The target was an HTH lysR-type domain-containing protein from Pseudomonadota.

Target sequence: MDLYQAMTVFVRVVESGSMTAAGEQCGLSTTMVGNHFRALEKRLGMSLLRRTTRRQSLTEFGSVYYQRCVEVLGLVADSERLAEQAQANPHGVLRLTAPPTFGSECLMPALADYLAQYPEIRLDVVLTDRVVDLVEEGFDVAIRLGTLDASRLIARPLMDYRLTICASPQYLQRHGYPERPEELSHHECLSFAYPAGTEWRWTEKRWCLSGPEGEVSIDISGRVIVNSAQGLRQAALSGIGIVMLPNVLVWQDLQQGRLVKLLDHYQLPSRPMHLVYSQDRYRSLKLRSFVDYALEAFR

Starting minibinder sequence: SDEERLREFYRLLGEIHDDFVRRGDALKRAGASELEKRRLRYEFVGQVHELAERYGVDIAFLYDFIEIATMAL

Structure prediction before any mutation:
């Protein structure tokens, strides 16, 4: 028995509602359709259609088996499309979402080379910290700082998202390099703050680091507070003081030496960042081109 | 008034942040898993988004606050 053909016949009988119509669709006589159907039931040891009703309807097992057959036939069709796509360039609209700071400072600059390599790709990018539903919202891929398990999603490690203490070379030439966390109390340490009623509220009045001898907490002080991480970055670049900011925000500044990473032997909070997409792996040359590119670019 | 509404927004934001910090510190002391910490961060982010929507505040002005607060956990 050709199991693939038998599964195809079964699906066509269910969807068309008649063995005659299924036969026309499959290029088989009604007798041959019946033979395939009977052979399938014999192989399974289960009835697929109710035999005692005026209308033919699926048994409970028949309904479950139908869904599985649709999935199997779909996978075969996708495999054939994949072979056809192997001779084509990635093209179309790729919809993706990413965290705001990583998106603006790391992802968007990296897209120049990607789009040069794949000139038929267009990108729709949504930068948000909201947890999105990839399927309902129509995203092909998400970059996220954490996932709750979802049964049909793949999560690939992309990079670590961590706090970094840094300052400009200009500031350090004037004030010295802190070699230990305790020395931060003698430096201008700039902080994020937000309005809370009529007062400013500091989000980070103490900086906590983990070192070889355990956790160290330092009360910081400085002459500048601001409700903008970009504002803190600019203040540090201008030589005003030391900041503690996400690595992705100061990514290019560290690479170009405009900011210098401090206290490297100490650990600061970090979280893994993942590239997340649908488990349906027969999707699409455009998705694979982006996934492969991003995993290489942020290694 | 709009001014009173915005003042109340920031007062409630401060309460949400205090609750997040307190619960985050408890998780750290308990040696909680990364899954537990992620659930708390998720709840916090949702609470900030809901508050911003309720008060007509553009969430984009809060991305830095959210990022810095959640990185501390």
């Amino acid at each position: 028995m050709d199991l693939y053909q038998a599964m195809t016949v079964f699906v066509r009988v269910v969807e068309s509602g008649s063995m005659t119509a299924a036969g026309e669709q499959c290029g088989l006589s009604t007798t041959m359709v019946g033979n395939h159907f009977r052979a399938l039931e014999k192989r399974l040891g289960m009835s697929l259609l109710r035999r005692t009703t005026r209308r033919q309807s699926l048994t409970e097992f028949g309904s479950v088996y139908y869904q599985r057959c649709v999935e199997v036939l779909g996978l075969v069709a996708d495999s054939e499309r994949l072979a056809e796509q192997a001779q084509a360039n990635p093209h179309g609209v790729l919809r993706l979402t990413a965290p705001p700071t990583f998106g603006s400072e790391c992802l968007m600059p990296a897209l120049a080379d990607y789009l040069a390599q794949y000139p038929e790709i267009r990108l729709d990018v949504v930068l948000t910290d909201r947890v999105v539903d990839l399927v309902e919202e129509g995203f092909d891929v998400a970059i996220r700082l954490g996932t709750l398990d979802a049964s049909r999603l793949i999560a690939r490690p992309l990079m670590d998202y961590r706090l970094t203490i840094c300052a400009s070379p200009q500031y350090l030439q004037r004030h010295g390099y802190p070699e230990r966390p305790e020395e931060l109390s003698h430096h201008e340490c700039l902080s994020f703050a937000y309005p809370a009623g009529t007062e400013w509220r500091w989000t980070e009045k103490r900086w906590c680091l983990s070192g070889p001898e355990g956790e160290v907490s330092i009360d910081i002080s400085g002459r500048v507070i601001v409700n903008s991480a970009q504002g803190l970055r600019q203040a540090a670049l201008s030589g005003i003081g030391i900041v503690m900011l996400p690595n992705v925000l100061v990514w290019q500044d560290l690479q170009q030496g405009r900011l210098v990473k401090l206290l490297d032997h100490y650990q600061l909070p970090s979280r893994p960042m993942h590239l997340v997409y649908s488990q349906d792996r027969y999707r699409s040359l455009k998705l694979r081109s982006f996934v492969d590119y991003a995993l290489e670019a942020f290694r | 008034s709009d001014e009173e509404r915005l003042r109340e927004f920031y007062r409630l934001l401060g309460e949400i942040h205090d609750d997040f910090v307190r619960r985050g510190d408890a998780l750290k002391r308990a040696g909680a898993s990364e899954l537990e910490k992620r659930r708390l961060r998720y709840e916090f982010v949702g609470q900030v988004h809901e508050l911003a929507e309720r008060y007509g505040v553009d969430i984009a002005f809060l991305y830095d606050f959210i990022e810095i607060a959640t990185m501390a956990l």

Every structure and every effect on binding described here was predicted by computation, not measured.

The first mutant changed binder histidine 49 to aspartate. In helix 2, the histidine had hydrogen-bonded to target Asp129 and rested against Arg130. The predicted effect was strongly negative, and the starting design remained the incumbent. The mutant could not be placed reliably on the target, probably because the edit set one negative charge against another at target Asp129.

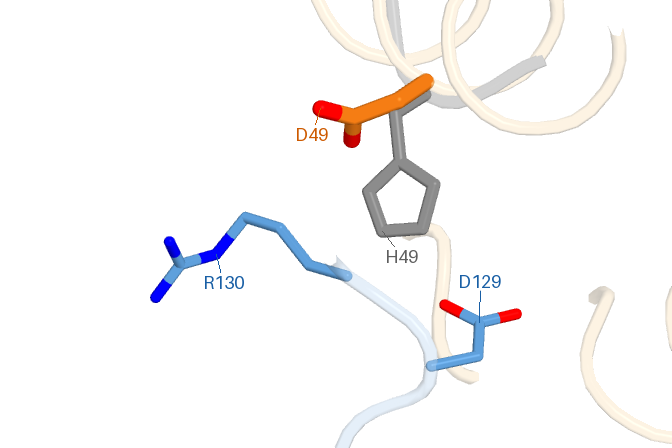
Binder histidine 49 (gray) to aspartate (orange), overlaid on the starting pose, with target Asp129 and Arg130 in blue. Each close-up shows one of several predicted models, with close polar atoms joined by dashes; some don't hold up in repeat predictions, and the text doesn't count them.

Three edits came together in binder helix 3: phenylalanine 61 to glutamate, tyrosine 63 to phenylalanine and methionine 71 to tryptophan. Phe61 had made no consistent contact, Tyr63 had touched target Pro100 and Asp129, and Met71 had lain against target Tyr161, Arg162 and Leu163. The calculation favored this mutant, which became the incumbent. Glu61 also lacked a steady partner, Phe63 added target Thr128, and Trp71 kept the methionine's neighbors while reaching target Pro269, Ser270 and Arg271. The broad indole plausibly covered more surface, though no edit could be credited alone.

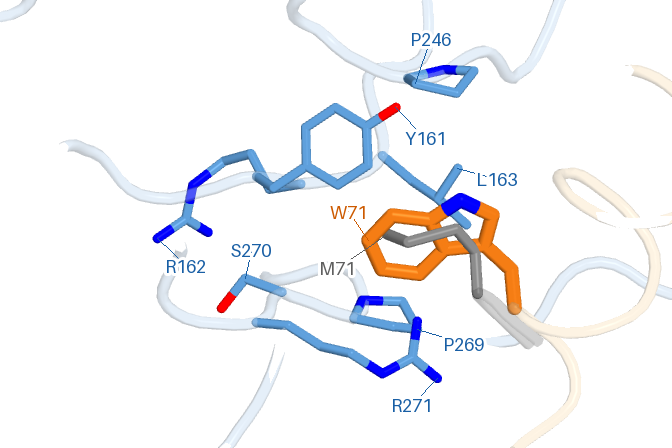
Binder methionine 71 to tryptophan, among target Tyr161, Arg162, Leu163, Pro269, Ser270 and Arg271.

The next mutant combined binder histidine 17 to tryptophan, histidine 49 to arginine and tryptophan 71 to phenylalanine. His17, in helix 1, had hydrogen-bonded to target Tyr194 and touched Thr203; His49 had bonded to target Asp129; Trp71 had spanned the target segments around Tyr161 and Ser270. The mutant was expected to be a much weaker binder and was dropped. Trp17 shifted to target Trp200 and Trp202, Arg49 only grazed the Asp129 loop, and Phe71 no longer reached target Ser270 or Arg271. Looser contact at binder positions 49 and 71 may have contributed.

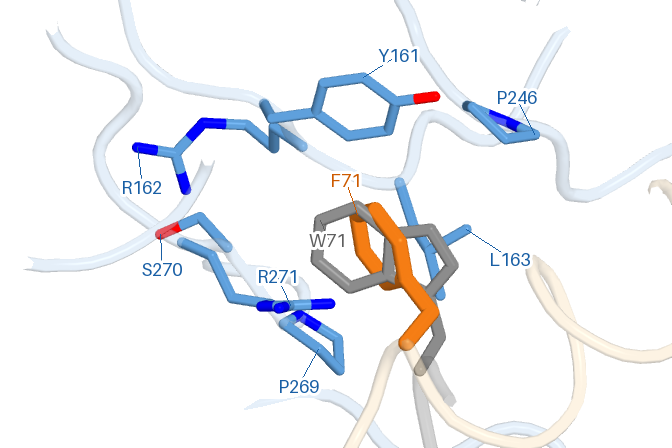
Binder tryptophan 71 to phenylalanine, with target Tyr161, Leu163, Pro269, Ser270 and Arg271.

A single edit took binder tryptophan 71 to aspartate, replacing the ring that lay across target Tyr161 to Leu163 and Pro269 to Arg271. It was predicted to be very harmful, and Trp71 stayed. No dependable bound arrangement emerged. Despite the nearby target arginines, this patch seemed to need nonpolar bulk, which a short carboxylate could not supply.

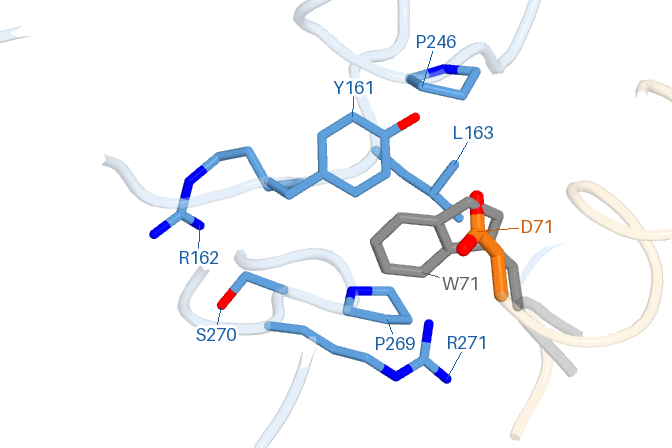
Binder tryptophan 71 to aspartate, overlaid on the incumbent's pose near target Tyr161, Arg162, Leu163 and Arg271.

In helix 2, binder arginine 38 to aspartate altered a residue that had touched target Thr147 and hydrogen-bonded to its backbone. The edit was predicted to stabilize the complex and joined the incumbent. Asp38 bonded to both the backbone and side chain of target Thr147, touched Gly146 and formed a salt bridge with Arg271. Binder Tyr42 also gained a hydrogen bond to the backbone of target Leu145. Removing a positive charge near target Arg271 while keeping a polar partner for the loop was a likely reason.

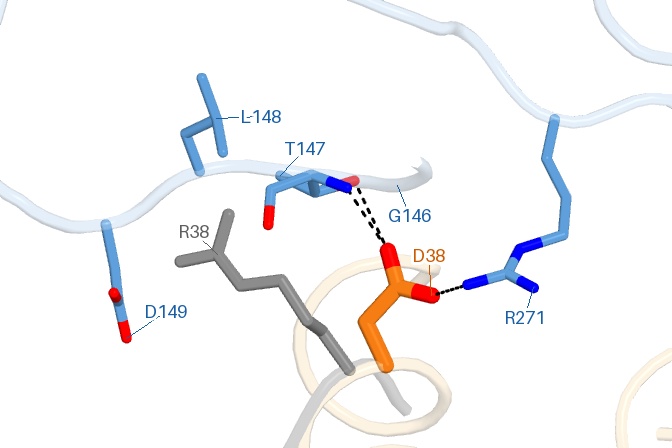
Binder arginine 38 to aspartate, beside target Gly146, Thr147 and Arg271.

Binder aspartate 38 to leucine, phenylalanine 63 to isoleucine and isoleucine 66 to glutamine were tried together. Asp38 had linked target Thr147 and Arg271, Phe63 had covered target Pro100, Thr128 and Asp129, and Ile66, in helix 3, had leaned on that same aspartate. The calculation strongly disfavored the set, so the incumbent stood. With no trustworthy pose, contacts could not identify the cause, though leucine lacked polar groups for the Thr147 loop and the other edits reshaped a nonpolar face.

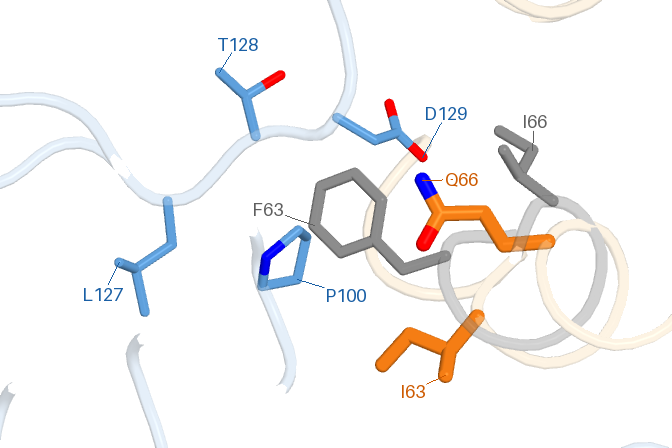
Binder isoleucine 66 to glutamine and phenylalanine 63 to isoleucine, overlaid on the incumbent's pose with target Pro100, Leu127, Thr128 and Asp129.

Another mutant carried only binder aspartate 38 to glutamine, at the contact with target Gly146, Thr147 and Arg271. The predicted effect was about neutral, and Asp38 was retained. Gln38 still touched target Gly146 and hydrogen-bonded to the backbone of Leu145. The salt bridge thus appeared replaceable, suggesting that the earlier gain owed more to losing arginine than to acquiring a negative charge.

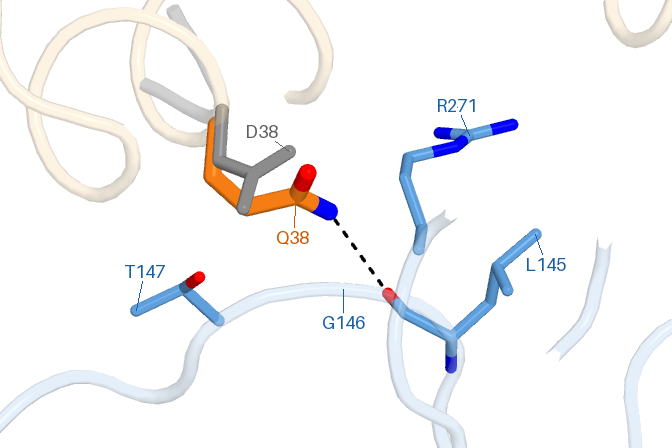
Binder aspartate 38 to glutamine, with target Leu145, Gly146, Thr147 and Arg271.

Binder helix 3 then received aspartate 64 to threonine, phenylalanine 65 to leucine and isoleucine 66 to tyrosine. Asp64 had touched target Phe192 and hydrogen-bonded to the Ala229 backbone, Phe65 had met target Phe192, Tyr194 and Thr203, and Ile66 had adjoined target Asp129. These edits were predicted to destabilize the complex greatly and were not kept. Thr64 made only glancing contact, Leu65 left the aromatic patch, and Tyr66 extended to target Leu145 and Arg271. New bonds from the binder backbone to target Asp129 suggested that the helix had settled differently.

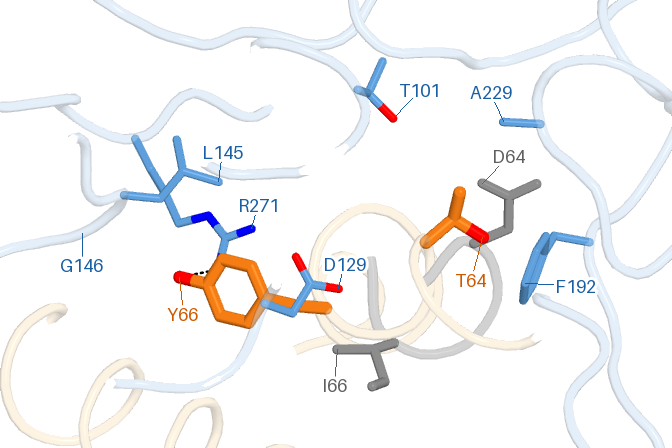
Binder aspartate 64 to threonine and isoleucine 66 to tyrosine, with target Asp129, Leu145, Phe192, Ala229 and Arg271.

The following mutant joined binder tyrosine 42 to valine, histidine 49 to arginine and phenylalanine 65 to tryptophan. Tyr42 had engaged target Val131 and Leu145, His49 target Asp129 and Arg130, and Phe65 target Phe192, Tyr194 and Thr203. A much weaker binder was expected, and the incumbent was unchanged. Val42 scarcely reached target Val131, while Trp65 exchanged target Thr203 for Trp200. Arg49 formed a salt bridge with target Asp129 but sat close to the positive Arg130. That repulsion may have offset the bridge, although the edits were not separated.

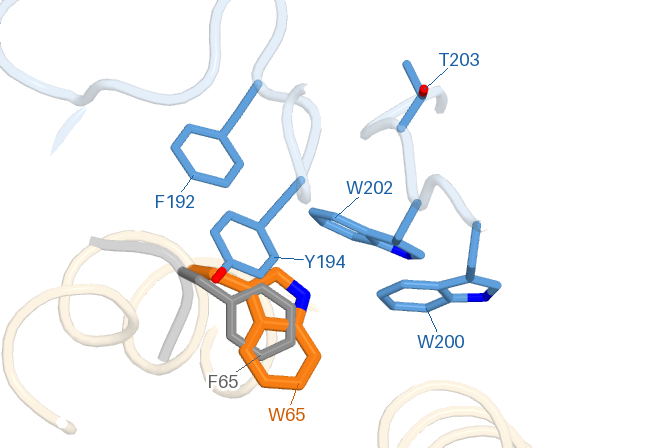
Binder phenylalanine 65 to tryptophan, among target Phe192, Tyr194, Trp200 and Thr203.

Binder histidine 49 to tyrosine revisited the contact with target Asp129 and Arg130. It was predicted to be harmless but no real advance, so His49 remained. Tyr49 lay against both target residues and hydrogen-bonded to the side chain and backbone of Asp129, while binder Phe63 lost touch with target Thr128 and Asp129. An uncharged ring able to donate a hydrogen bond apparently suited this loop of mixed charge.

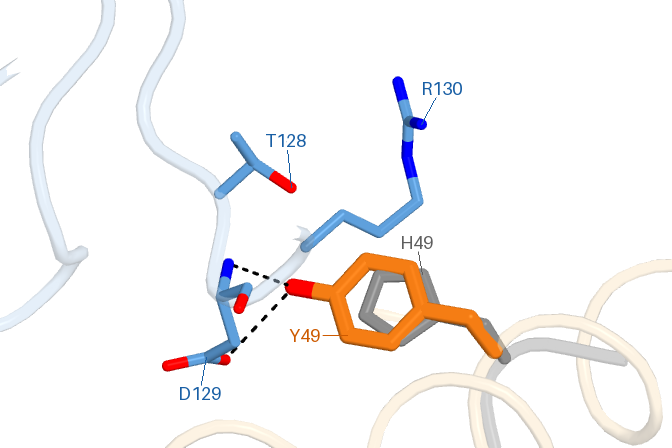
Binder histidine 49 to tyrosine, beside target Thr128, Asp129 and Arg130.

Binder isoleucine 66 to tyrosine was then tried alone, where the isoleucine had rested on target Asp129. The predicted effect was strongly negative, and Ile66 was kept. Tyr66 touched target Asp129, Leu145 and Arg271 and hydrogen-bonded to each, but binder His49 lost its bond to target Asp129 and binder Asp38 its bond to the target Thr147 side chain. The larger ring probably made room for itself at the expense of helix 2. This edit could also have sufficed to spoil the earlier triple mutant containing it.

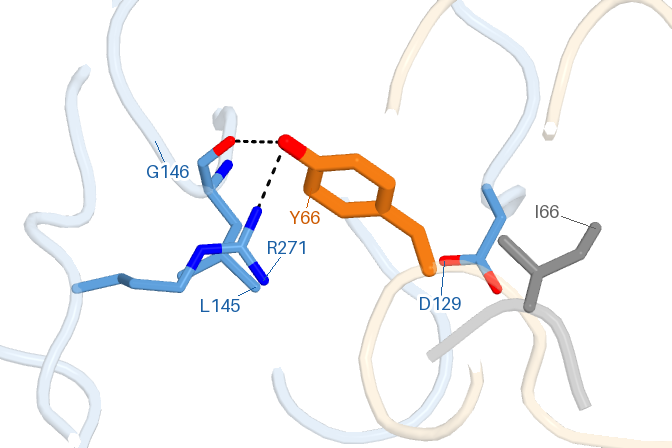
Binder isoleucine 66 to tyrosine, with target Asp129, Leu145, Gly146 and Arg271.

Further along helix 3, binder isoleucine 68 to phenylalanine replaced a side chain touching target Phe192 and Thr203. The edit was predicted to be helpful, and the mutant became the incumbent. Phe68 kept target Phe192 and reached Ala229, Leu232 and Leu245, with no contacts lost elsewhere in the binder. The ring likely filled a hydrophobic recess too deep for isoleucine.

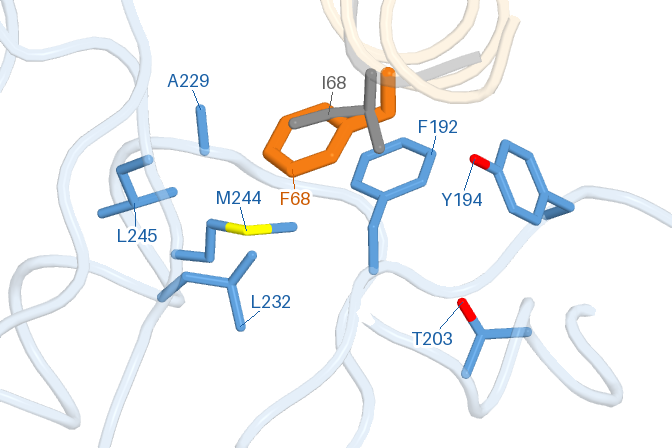
Binder isoleucine 68 to phenylalanine, among target Phe192, Ala229, Leu232 and Leu245.

In helix 1, binder histidine 17 to phenylalanine changed a residue lying against target Tyr194. The calculation had no clear preference, and His17 stayed. Phe17 met target Trp200 and Trp202 instead, while binder Val45 lost contact with target Arg130. One aromatic contact seemed to have been traded for another of similar worth.

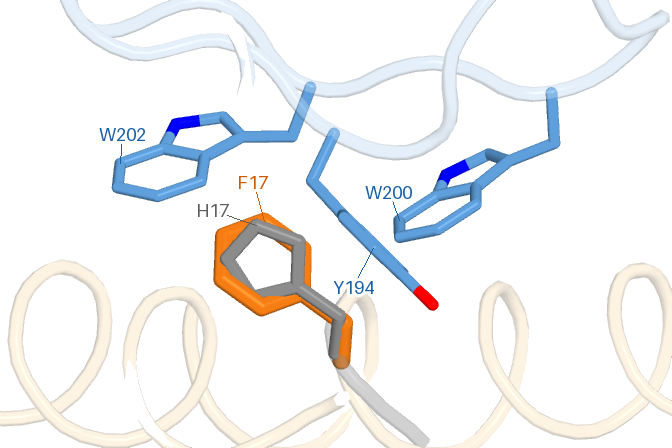
Binder histidine 17 to phenylalanine, near target Tyr194, Trp200 and Trp202.

Binder histidine 17 to valine, leucine 35 to asparagine and tyrosine 42 to tryptophan came as a group. His17 had touched target Tyr194, Leu35 in helix 2 had touched target Thr147 and Asp149, and Tyr42 had met target Val131 and the Leu145 backbone. The mutant was expected to bind about as well as the incumbent and was not adopted. Val17 contacted target Trp200 and Trp202, Asn35 hydrogen-bonded to target Thr147, and Trp42 covered target Val131, Thr147 and Leu148 without the backbone bond. Either these positions were tolerant or gains and losses cancelled.

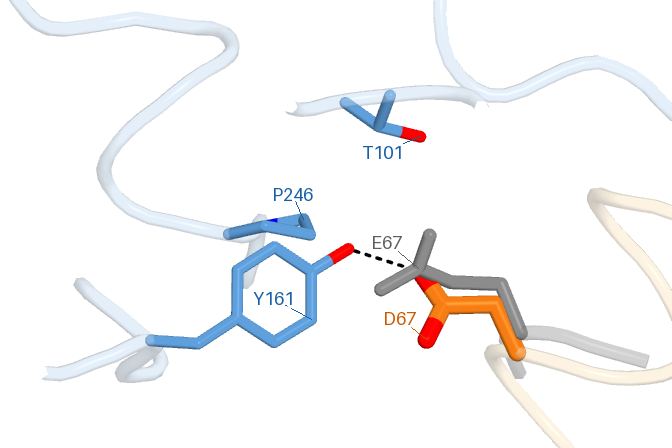
Binder glutamate 67 to aspartate, with target Thr101, Tyr161 and Pro246.



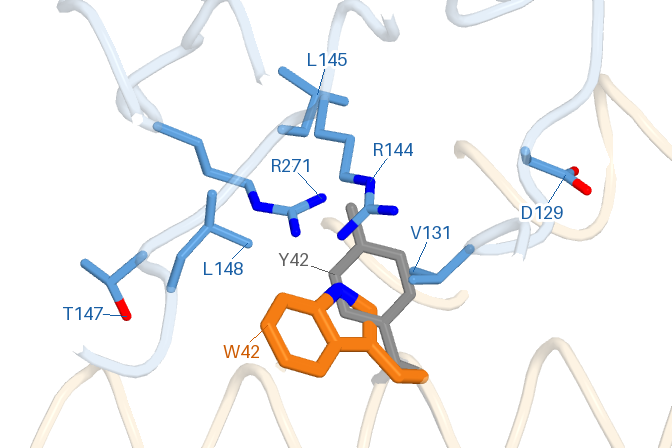
Binder tyrosine 42 to tryptophan, with target Val131, Leu145, Thr147 and Leu148.

Just before that group, and against the same incumbent, binder glutamate 67 to aspartate had been tried in helix 3, where the glutamate hydrogen-bonded to target Thr101 and Tyr161. It was predicted to be harmless, and Glu67 remained. The shorter Asp67 still touched and bonded to target Tyr161 but lost Thr101, so that second bond appeared dispensable.

Binder tyrosine 42 to aspartate removed the ring that rested on target Val131 and the hydroxyl available to the Leu145 backbone. The predicted effect was negligible, leaving Tyr42 in place. Asp42 still touched target Val131 but made no backbone bond. Neither that bond nor an aromatic ring seemed essential here.

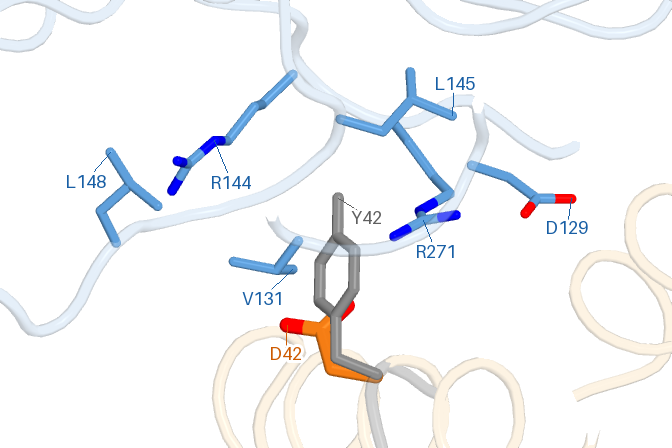
Binder tyrosine 42 to aspartate, near target Val131, Arg144 and Leu145.

Binder leucine 13 to tryptophan enlarged a helix 1 residue that had no persistent target contact in the incumbent. It was predicted neither to stabilize nor to destabilize the complex appreciably, and Leu13 was kept. Trp13 reached target Tyr194, binder Tyr10 gained target Ala196, and binder Phe65 and Phe68 gained target Thr203. The contacts did not explain why these additions brought no benefit.

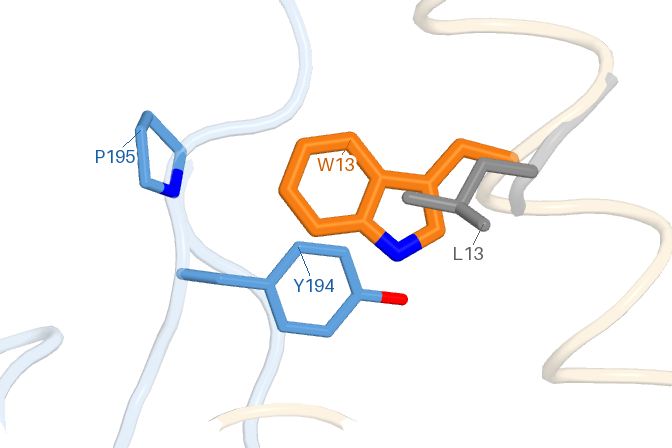
Binder leucine 13 to tryptophan, beside target Tyr194 and Pro195.

The best design overall carried arginine 38 to aspartate, phenylalanine 61 to glutamate, tyrosine 63 to phenylalanine, isoleucine 68 to phenylalanine and methionine 71 to tryptophan. It was expected to be a much stronger binder than the start, and its interface was modelled with confidence.

Final sequence: SDEERLREFYRLLGEIHDDFVRRGDALKRAGASELEKDRLRYEFVGQVHELAERYGVDIAELFDFIEFATWAL

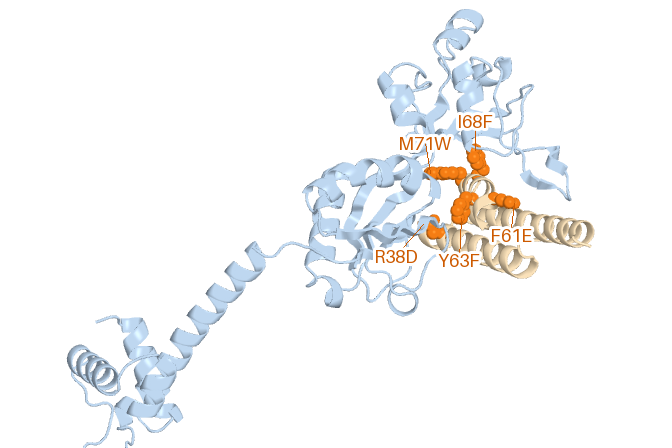
The whole final complex, with the target pale blue, the binder pale orange and side chains that differ from the start as orange spheres.

Taken together, the predictions favored a binder anchored by large nonpolar side chains on helix 3: phenylalanine at 68 against target Phe192, Ala229, Leu232 and Leu245, and tryptophan at 71 between the target's Tyr161 and Ser270 strands, although the tryptophan's benefit was seen only alongside other edits. At the target's Asp129 loop they favored a compact isoleucine at binder position 66 and a hydrogen-bonding ring, histidine or tyrosine, at 49. Near target Thr147 and Arg271, binder position 38 was best as aspartate or glutamine, and either acidic residue at binder position 67 served target Tyr161. Binder Phe63, Asp64 and Phe65 also lined the interface, but were never varied alone. Binder positions 13, 17 and 42 tolerated the single edits tried.

The calculation disfavored arginine at binder position 38, aspartate at 49 or 71 and tyrosine at 66, as well as both combinations with arginine at 49. Added bulk appeared to help where it reached unused hydrophobic surface and to hurt where it displaced existing hydrogen bonds.